# Fitting a helical minibinder to a deaminase domain

We start with a 76-residue minibinder made of two helices. The first lies along a largely hydrophobic groove between the target's strands and helices, and the second runs beside it, touching the groove's edge. The target is a CMP/dCMP-type deaminase domain-containing protein. Nothing here is measured in a lab: every structure and every outcome is computed.

The target's sequence: MFYGAFILKKSDLSLVITEMNNKLECPLWHGEVNCIRRFYELPKETRPNTKDCIFFSSHEPCSLCLSAITWSGFDNFYYLFGHEDTRDSFEMPHDLKIMKEVFNCEPGSYNKKNFYWKCYSLKDMIKNCIEDENERKEIQERINKISKKYEEMFQIMKNYDSFKFSYL

The starting binder: SEIEILLIVLMVQEQAEAIKLMLRIVLRQRRKEKIEDDDDDDDDDDEEEELKRLEERNKGEMEERLSRILERFNER

Here is the predicted structure of the unmutated complex.
């Protein structure tokens, strides 16, 4: 599955950095973690304080990524696709098992507002902030196109892996 | 490989679309939070122009990122 993240400055909304998952290089390189890693590789003079940044993840973060966001000091994050949109992901059951086995926590839940940050679902924000019905429909169509493209990319990758196995 | 290059291009394009969506929603949220202040609302034109400027700036940065990724990928 493909996951992306990016960081904007709060002040002018300029793009600081964007990344995607790269589990071929390292299993820890989820989109969020890889984005944070690359953020700290930026020259110190160009790297804003995380408190002055907006963090975005394409998909609602797992427990690894929630911790990385917390440790990095971001006081917010936004996501487009929630856990209900990623139930076919191989990583969702793995994260639930980690929560149960490692942390002895009931699976699937975290505090959406807490001492460290507040998170926002973009889908909920569309409902709350976009009052014009035609504008809502336009935005929903853009979301549907993004979702369909992610499904297409996932199917392409699955077929590529199957083809690779066939030759081995 | 050509398939991996295609996937990278598609992912970068979808990230760019997600950034555009995010910018629109965040600008709108900020506008609602300011509405208690003295907003004389010719600001709709300013919001749209600001969004276009941000999108163009971020598009350039996304294109540069794609070029760097493709360069590294073509080496191996």
């Amino acid at each position: 599955m493909f996951y992306g993240a990016f960081i904007l400055k709060k002040s002018d909304l300029s793009l600081v950095i964007t990344e995607m998952n790269n589990k071929l290089e390292c299993p820890l390189w989820h989109g969020e973690v890889n984005c944070i890693r690359r953020f700290y590789e930026l020259p110190k003079e160009t790297r804003p304080n995380t408190k002055d940044c907006i963090f975005f993840s394409s998909h609602e973060p797992c427990s690894l990524c929630l911790s990385a966001i917390t440790w990095s000091g971001f006081d917010n994050f936004y996501y487009l696709f929630g856990h209900e949109d990623t139930r076919d992901s191989f990583e969702m059951p793995h994260d639930l098992k980690i929560m149960k086995e490692v942390f002895n926590c009931e699976p699937g839940s975290y505090n959406k507002k807490n001492f460290y940050w507040k998170c926002y679902s973009l889908k909920d924000m569309i409902k709350n902030c976009i009052e014009d019905e035609n504008e809502r429909k336009e935005i929903q169509e853009r979301i549907n196109k993004i979702s369909k493209k992610y499904e297409e990319m996932f199917q392409i990758m699955k077929n590529y892996d199957s083809f690779k196995f066939s030759y081995l | 490989s050509e398939i991996e290059i295609l996937l990278i291009v598609l992912m970068v394009q979808e990230q760019a679309e997600a950034i555009k969506l995010m910018l629109r929603i965040v600008l709108r949220q900020r506008r609602k939070e300011k509405i208690e202040d003295d907003d004389d609302d010719d600001d709709d034109d300013d919001e749209e122009e600001e969004l276009k400027r941000l999108e163009e700036r971020n598009k350039g940065e996304m294109e540069e990122r794609l070029s760097r990724i493709l360069e590294r990928f073509n080496e191996r």

Each mutant is compared with the parent, meaning the best design so far. Mutations are always in the binder, and the partners they touch belong to the target.

## 1. Positions 14, 17 and 28

With tyrosine in place of Glu14, arginine in place of Glu17 and tyrosine in place of Arg28, predicted binding is reduced. Tyr14 reaches further into the groove, but Arg17 puts a positive charge beside the target's Lys149, and Tyr28 gives up a salt bridge to Glu135. Either electrostatic change could be costly.

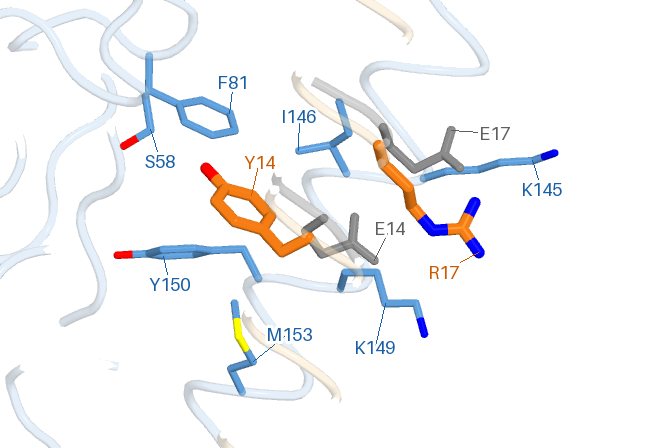
Tyrosine in place of Glu14 and arginine in place of Glu17 near the target's Ile146, Lys149 and Tyr150, with old side chains gray, new ones orange and target residues blue. Only one of the repeated predictions is pictured each time, with dashes for its possible hydrogen bonds; the description keeps to bonds found in a majority of the models.

## 2. Positions 18 and 26

In the mutant with methionine in place of Ala18 and isoleucine in place of Val26, the modelled hold is stronger. Alanine touches only the target's Phe56, while methionine also reaches Ser58, Ile146 and Tyr150. Ile26 keeps valine's partners, Leu13 and Tyr78. Filling the pocket at 18 plausibly helps, though neither mutation is tested alone. We carry both forward.

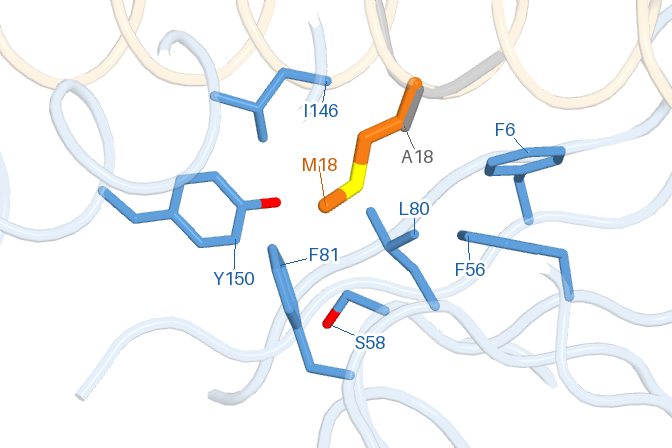
Methionine in place of Ala18, with the target's Phe56, Ser58, Ile146 and Tyr150.

## 3. Positions 7, 21 and 30

Swapped into the parent, phenylalanine in place of Leu7, tyrosine in place of Leu21 and glutamine in place of Arg30 severely impair predicted binding. The mutant cannot be placed reliably, so we have no new contacts to read. In the parent, both leucines rest against target helices, where rings might be too bulky, and Arg30 hydrogen-bonds to the backbone of Lys10.

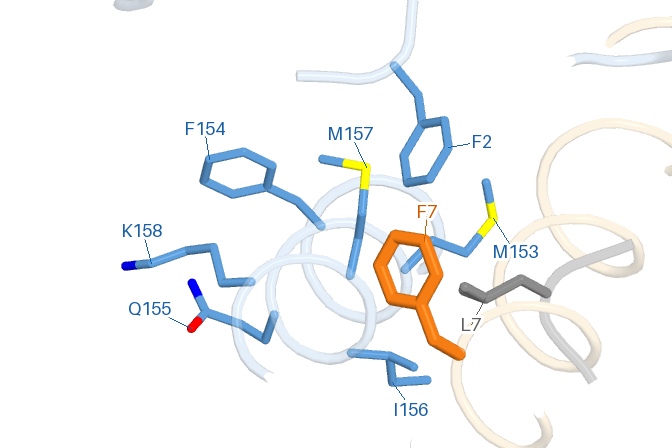
Phenylalanine in place of Leu7, laid onto the parent's pose near the target's Phe2, Met153 and Ile156.

## 4. Positions 7 and 58

Given isoleucine in place of Leu7 and tyrosine in place of Asn58, affinity is expected to fall. Ile7 stays against the target's Met153 and Ile156, and Tyr58 gains a hydrogen bond to Leu13's backbone. Next door, however, the binder's Arg57 loses its salt bridge and hydrogen bond to Asp12, which may outweigh that gain.

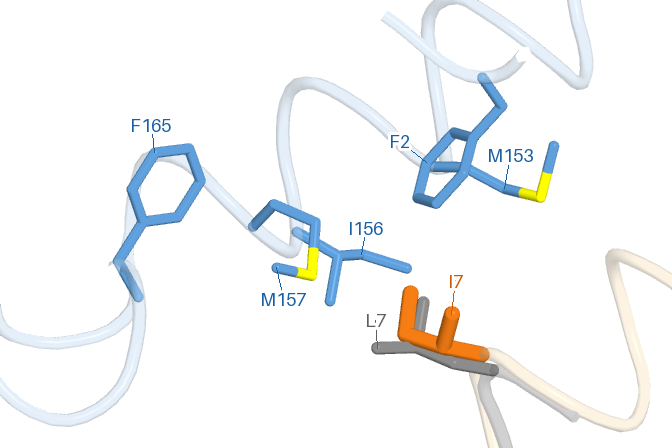
Isoleucine in place of Leu7, with the target's Phe2, Met153, Ile156 and Met157.

## 5. Position 11

If we try phenylalanine in place of Met11, it should come out ahead of the parent. Methionine touches just the target's Met20, whereas the ring also covers Phe2, Tyr3 and Gly4. Glycine has no side chain, so it probably leaves room for a flat, nonpolar ring to lie against the strand. This becomes the parent.

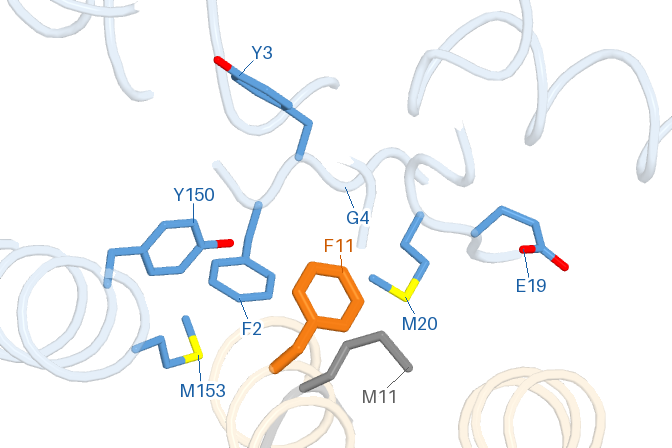
Phenylalanine in place of Met11, with the target's Phe2, Tyr3, Gly4 and Met20.

## 6. Positions 29 and 62

Introduced together, methionine in place of Gln29 and phenylalanine in place of Met62 are a predicted setback. Phe62 adds contact with the target's Thr18. Met29 still touches Met125 but cannot make glutamine's hydrogen bond to Tyr78, a possible reason for the decline.

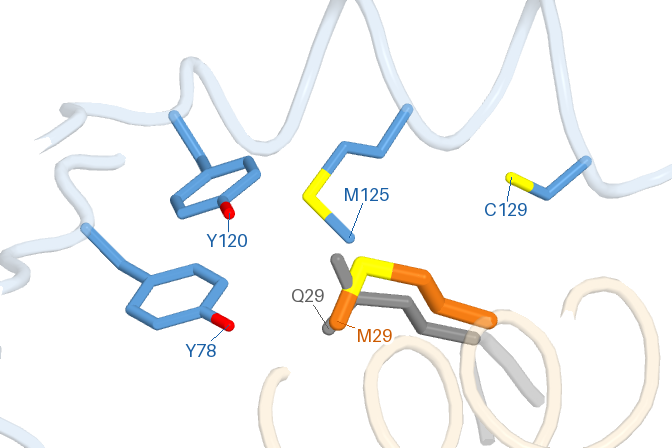
Methionine in place of Gln29, near the target's Tyr78 and Met125.

## 7. Positions 7 and 65

With asparagine in place of Leu7 and methionine in place of Arg65, computed binding is maintained. Asn7 keeps leucine's partners and adds a hydrogen bond to the target's Met153 backbone. Met65 trades a hydrogen bond to Val16's backbone for broader packing along that strand. These exchanges may balance, and we keep the parent.

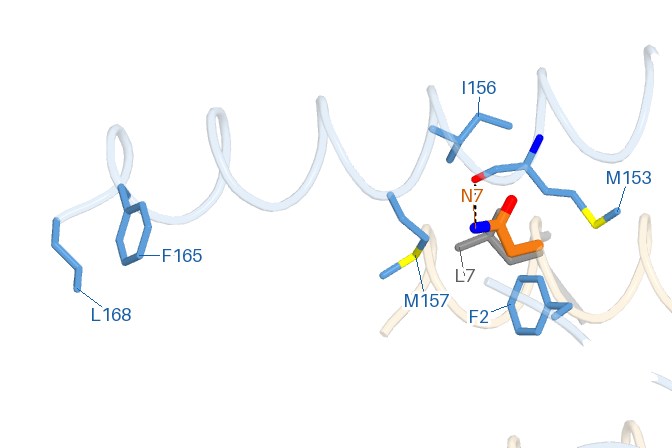
Asparagine in place of Leu7, with the target's Phe2, Met153, Ile156 and Met157.

## 8. Positions 11, 19 and 76

In the mutant with methionine in place of Phe11, alanine in place of Ile19 and glutamine in place of Arg76, the predicted hold is weaker. Met11 picks up the target's Tyr150 but leaves Gly4, Ala19 no longer reaches Leu15, and Gln76 loses a hydrogen bond to Asn22. Any of these losses could contribute.

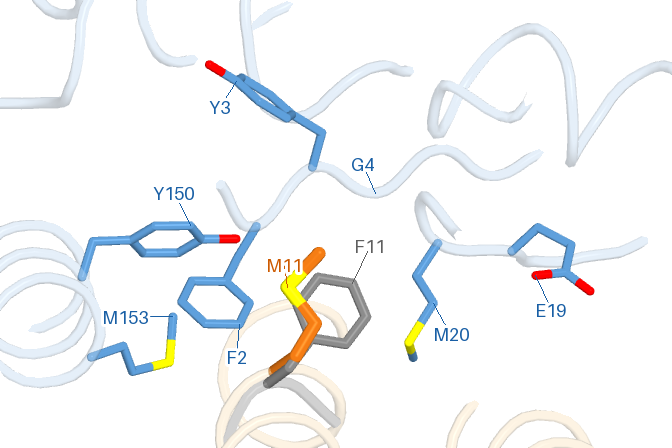
Methionine in place of Phe11, near the target's Phe2, Gly4, Met20 and Tyr150.

## 9. Positions 2, 14 and 72

Swapping in lysine in place of Glu2, methionine in place of Glu14 and lysine in place of Arg72 impairs modelled binding. Position 2 has no steady partner either way. Met14 leaves the target's Lys149 for Ile146 and Met153, and Lys72 loses arginine's salt bridge to Glu19. Giving up oppositely charged neighbours may be the cost.

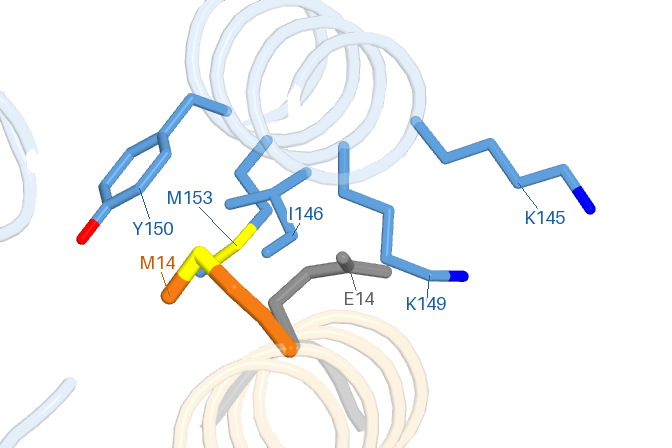
Methionine in place of Glu14, near the target's Ile146, Lys149, Tyr150 and Met153.

## 10. Positions 11, 20 and 72

Given tyrosine in place of Phe11, glutamine in place of Lys20 and isoleucine in place of Arg72, predicted affinity drops sharply. Tyr11 hydrogen-bonds to the target's backbone at Glu19 and Met20 but abandons Phe2, Tyr3 and Gly4, perhaps because its hydroxyl redirects the ring. Ile72 also forfeits the Glu19 salt bridge, so we cannot single out tyrosine. Position 20 only grazes Arg142, before and after.

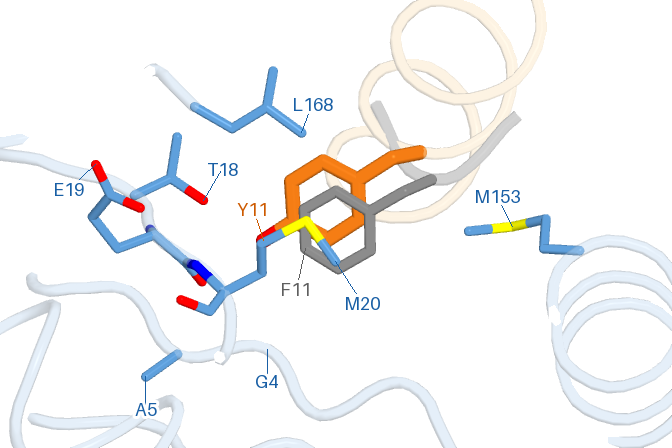
Tyrosine in place of Phe11, near the target's Gly4, Glu19 and Met20.

## 11. Position 18

If we try lysine in place of Met18, it should finish level with the parent. Lysine keeps the target's Phe56, Ser58 and Ile146, loses Leu80 and hydrogen-bonds to Tyr150. Its flexible carbon chain apparently stands in for methionine's, while the hydrogen bond may offset tucking away a charge. Methionine stays.

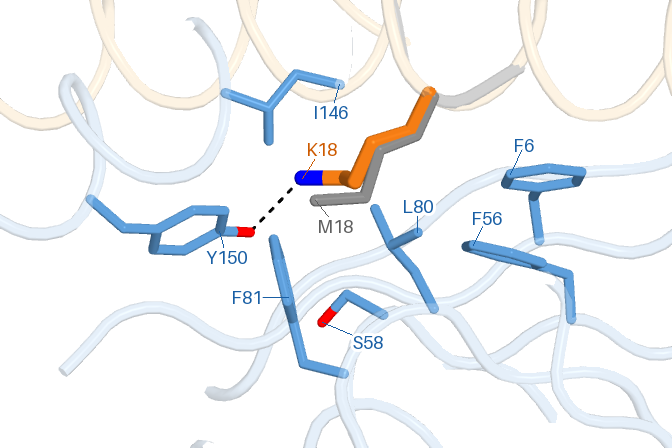
Lysine in place of Met18, with the target's Phe56, Ile146 and Tyr150.

## 12. Position 3

Introduced into this binder, valine in place of Ile3 is neutral for predicted binding. Both rest on the target's Tyr160, so isoleucine's extra carbon seems dispensable. The parent stands.

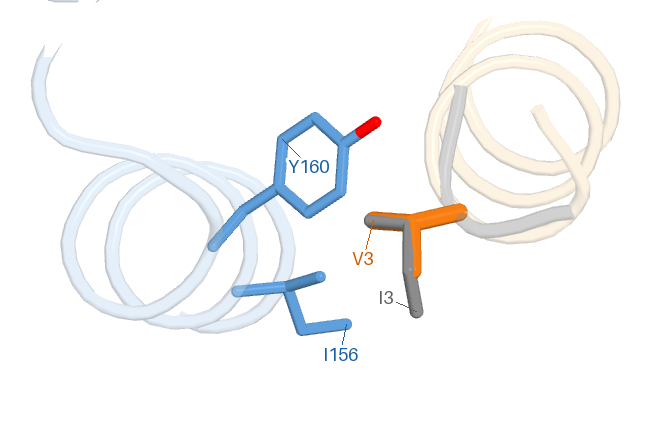
Valine in place of Ile3, beside the target's Ile156 and Tyr160.

## 13. Position 61

With glutamine in place of Glu61, binding is expected to hold steady. Both lie against the target's Leu15, a nonpolar contact that presumably needs no charge. We keep glutamate.

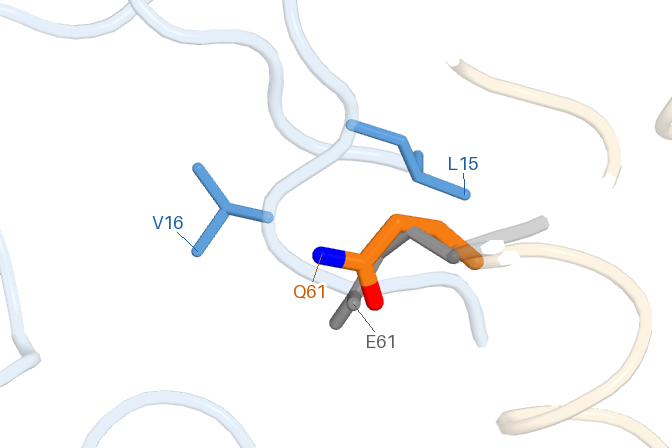
Glutamine in place of Glu61, beside the target's Leu15 and Val16.

## 14. Position 18

In the mutant with phenylalanine in place of Met18, the computed hold is weaker. The ring keeps all of methionine's partners and adds the target's Phe81, yet elsewhere the binder's Phe11 loses Phe2 and its Ile26 loses Tyr78. A rigid ring may shift the helix where flexible methionine or lysine can adapt.

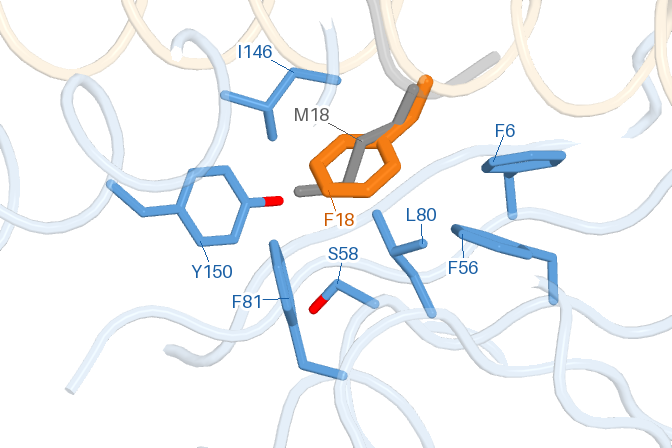
Phenylalanine in place of Met18, with the target's Phe56, Leu80, Phe81 and Tyr150.

## 15. Positions 10 and 11

Swapped into the parent, methionine in place of Leu10 and methionine in place of Phe11 lower predicted binding. Met10 extends from the target's Met153 to Glu152 and Ile156, but Met11 loses Tyr3 and Gly4. That fits the ring's earlier advantage, though Met10 may also play a part.

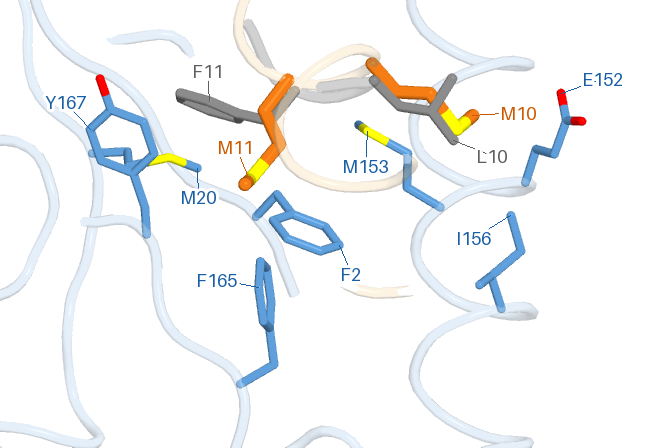
Methionines in place of Leu10 and Phe11, near the target's Phe2, Met20, Met153 and Ile156.

## 16. Positions 1, 15 and 22

Given asparagine in place of Ser1, leucine in place of Gln15 and alanine in place of Met22, affinity is expected to rise. Asn1 loses a hydrogen bond to the target's Tyr160. Leu15 stays on Gly4 without glutamine's hydrogen bonds to Ala5 and Thr18. Ala22 keeps Phe6 and Phe56 but releases Tyr78 and Leu122.

These losses hardly explain a gain. However, the binder's Phe11, Leu23 and Ile26 newly reach Tyr150, Leu8 and Ile54, respectively. Perhaps less bulk at 22 and less polarity at 15 let the helix settle better. All three mutations go forward.

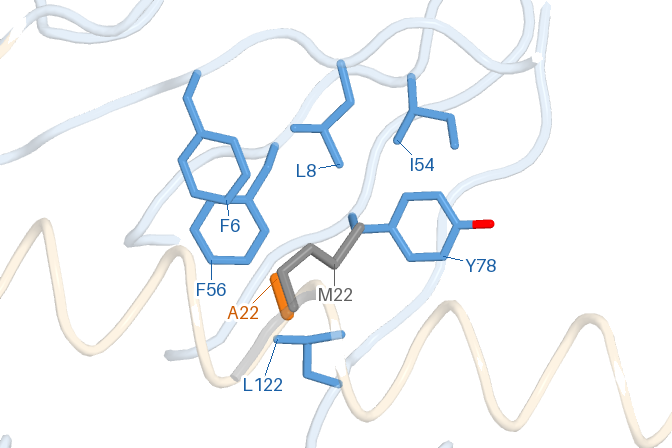
Alanine in place of Met22, near the target's Phe6, Phe56, Tyr78 and Leu122.

## 17. Positions 68 and 69

If we try glutamate in place of Arg68 and leucine in place of Ile69, they should fall behind the parent. Position 68 has no steady partner in either form. Leu69 keeps the target's Met20 but loses Thr18 and Glu19, suggesting that isoleucine's branching suits this strand, although the charge reversal could matter too.

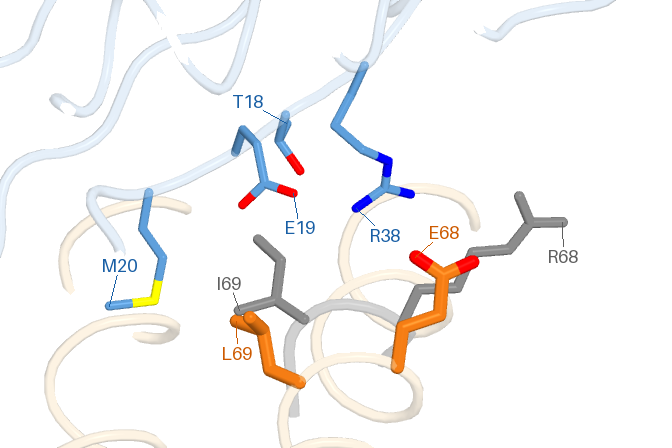
Glutamate in place of Arg68 and leucine in place of Ile69, near the target's Thr18, Glu19 and Met20.

## What this target wants

The best design is mutant 16, which is confidently placed and predicted to bind far better than the start. It carries Asn1, Phe11, Leu15, Met18, Ala22 and Ile26.

Its sequence: NEIEILLIVLFVQELAEMIKLALRIILRQRRKEKIEDDDDDDDDDDEEEELKRLEERNKGEMEERLSRILERFNER

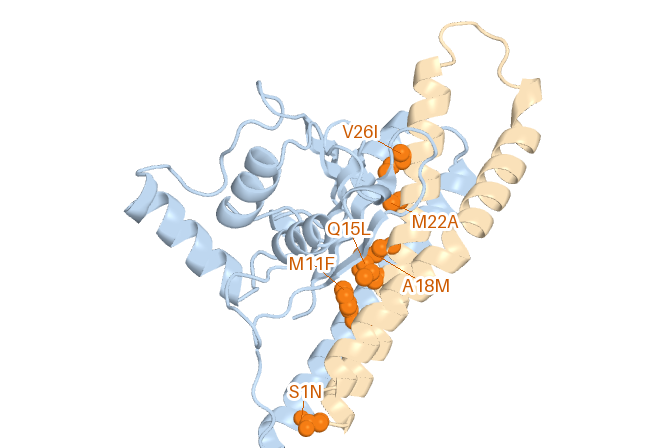
The final complex, with the target pale blue, the binder pale orange and side chains that differ from the start as orange spheres.

The predictions favor a first helix whose nonpolar face matches the shape of the groove. The clearest preferences are phenylalanine at binder position 11, over the target's Phe2 and Gly4, and a long, flexible side chain at 18, between Phe56 and Tyr150. Leucine at 15, alanine at 22 and isoleucine at 26 belong to improved combinations. Positions 3 and 61 accept conservative changes.

Around that core, the predictions favor keeping the binder's Glu14 near the target's Lys149, Arg28 with Glu135, Gln29 with Tyr78, Arg72 with Glu19, and Ile69 on the edge strand, although this evidence comes from combined mutations.

They argue against a ring at 18 and, less certainly, against rings at 7 and 21, tyrosine at 11 and positive charge beside the target's Lys149. Extra contacts alone are a poor guide, because a larger side chain can disturb the fit elsewhere along the helix.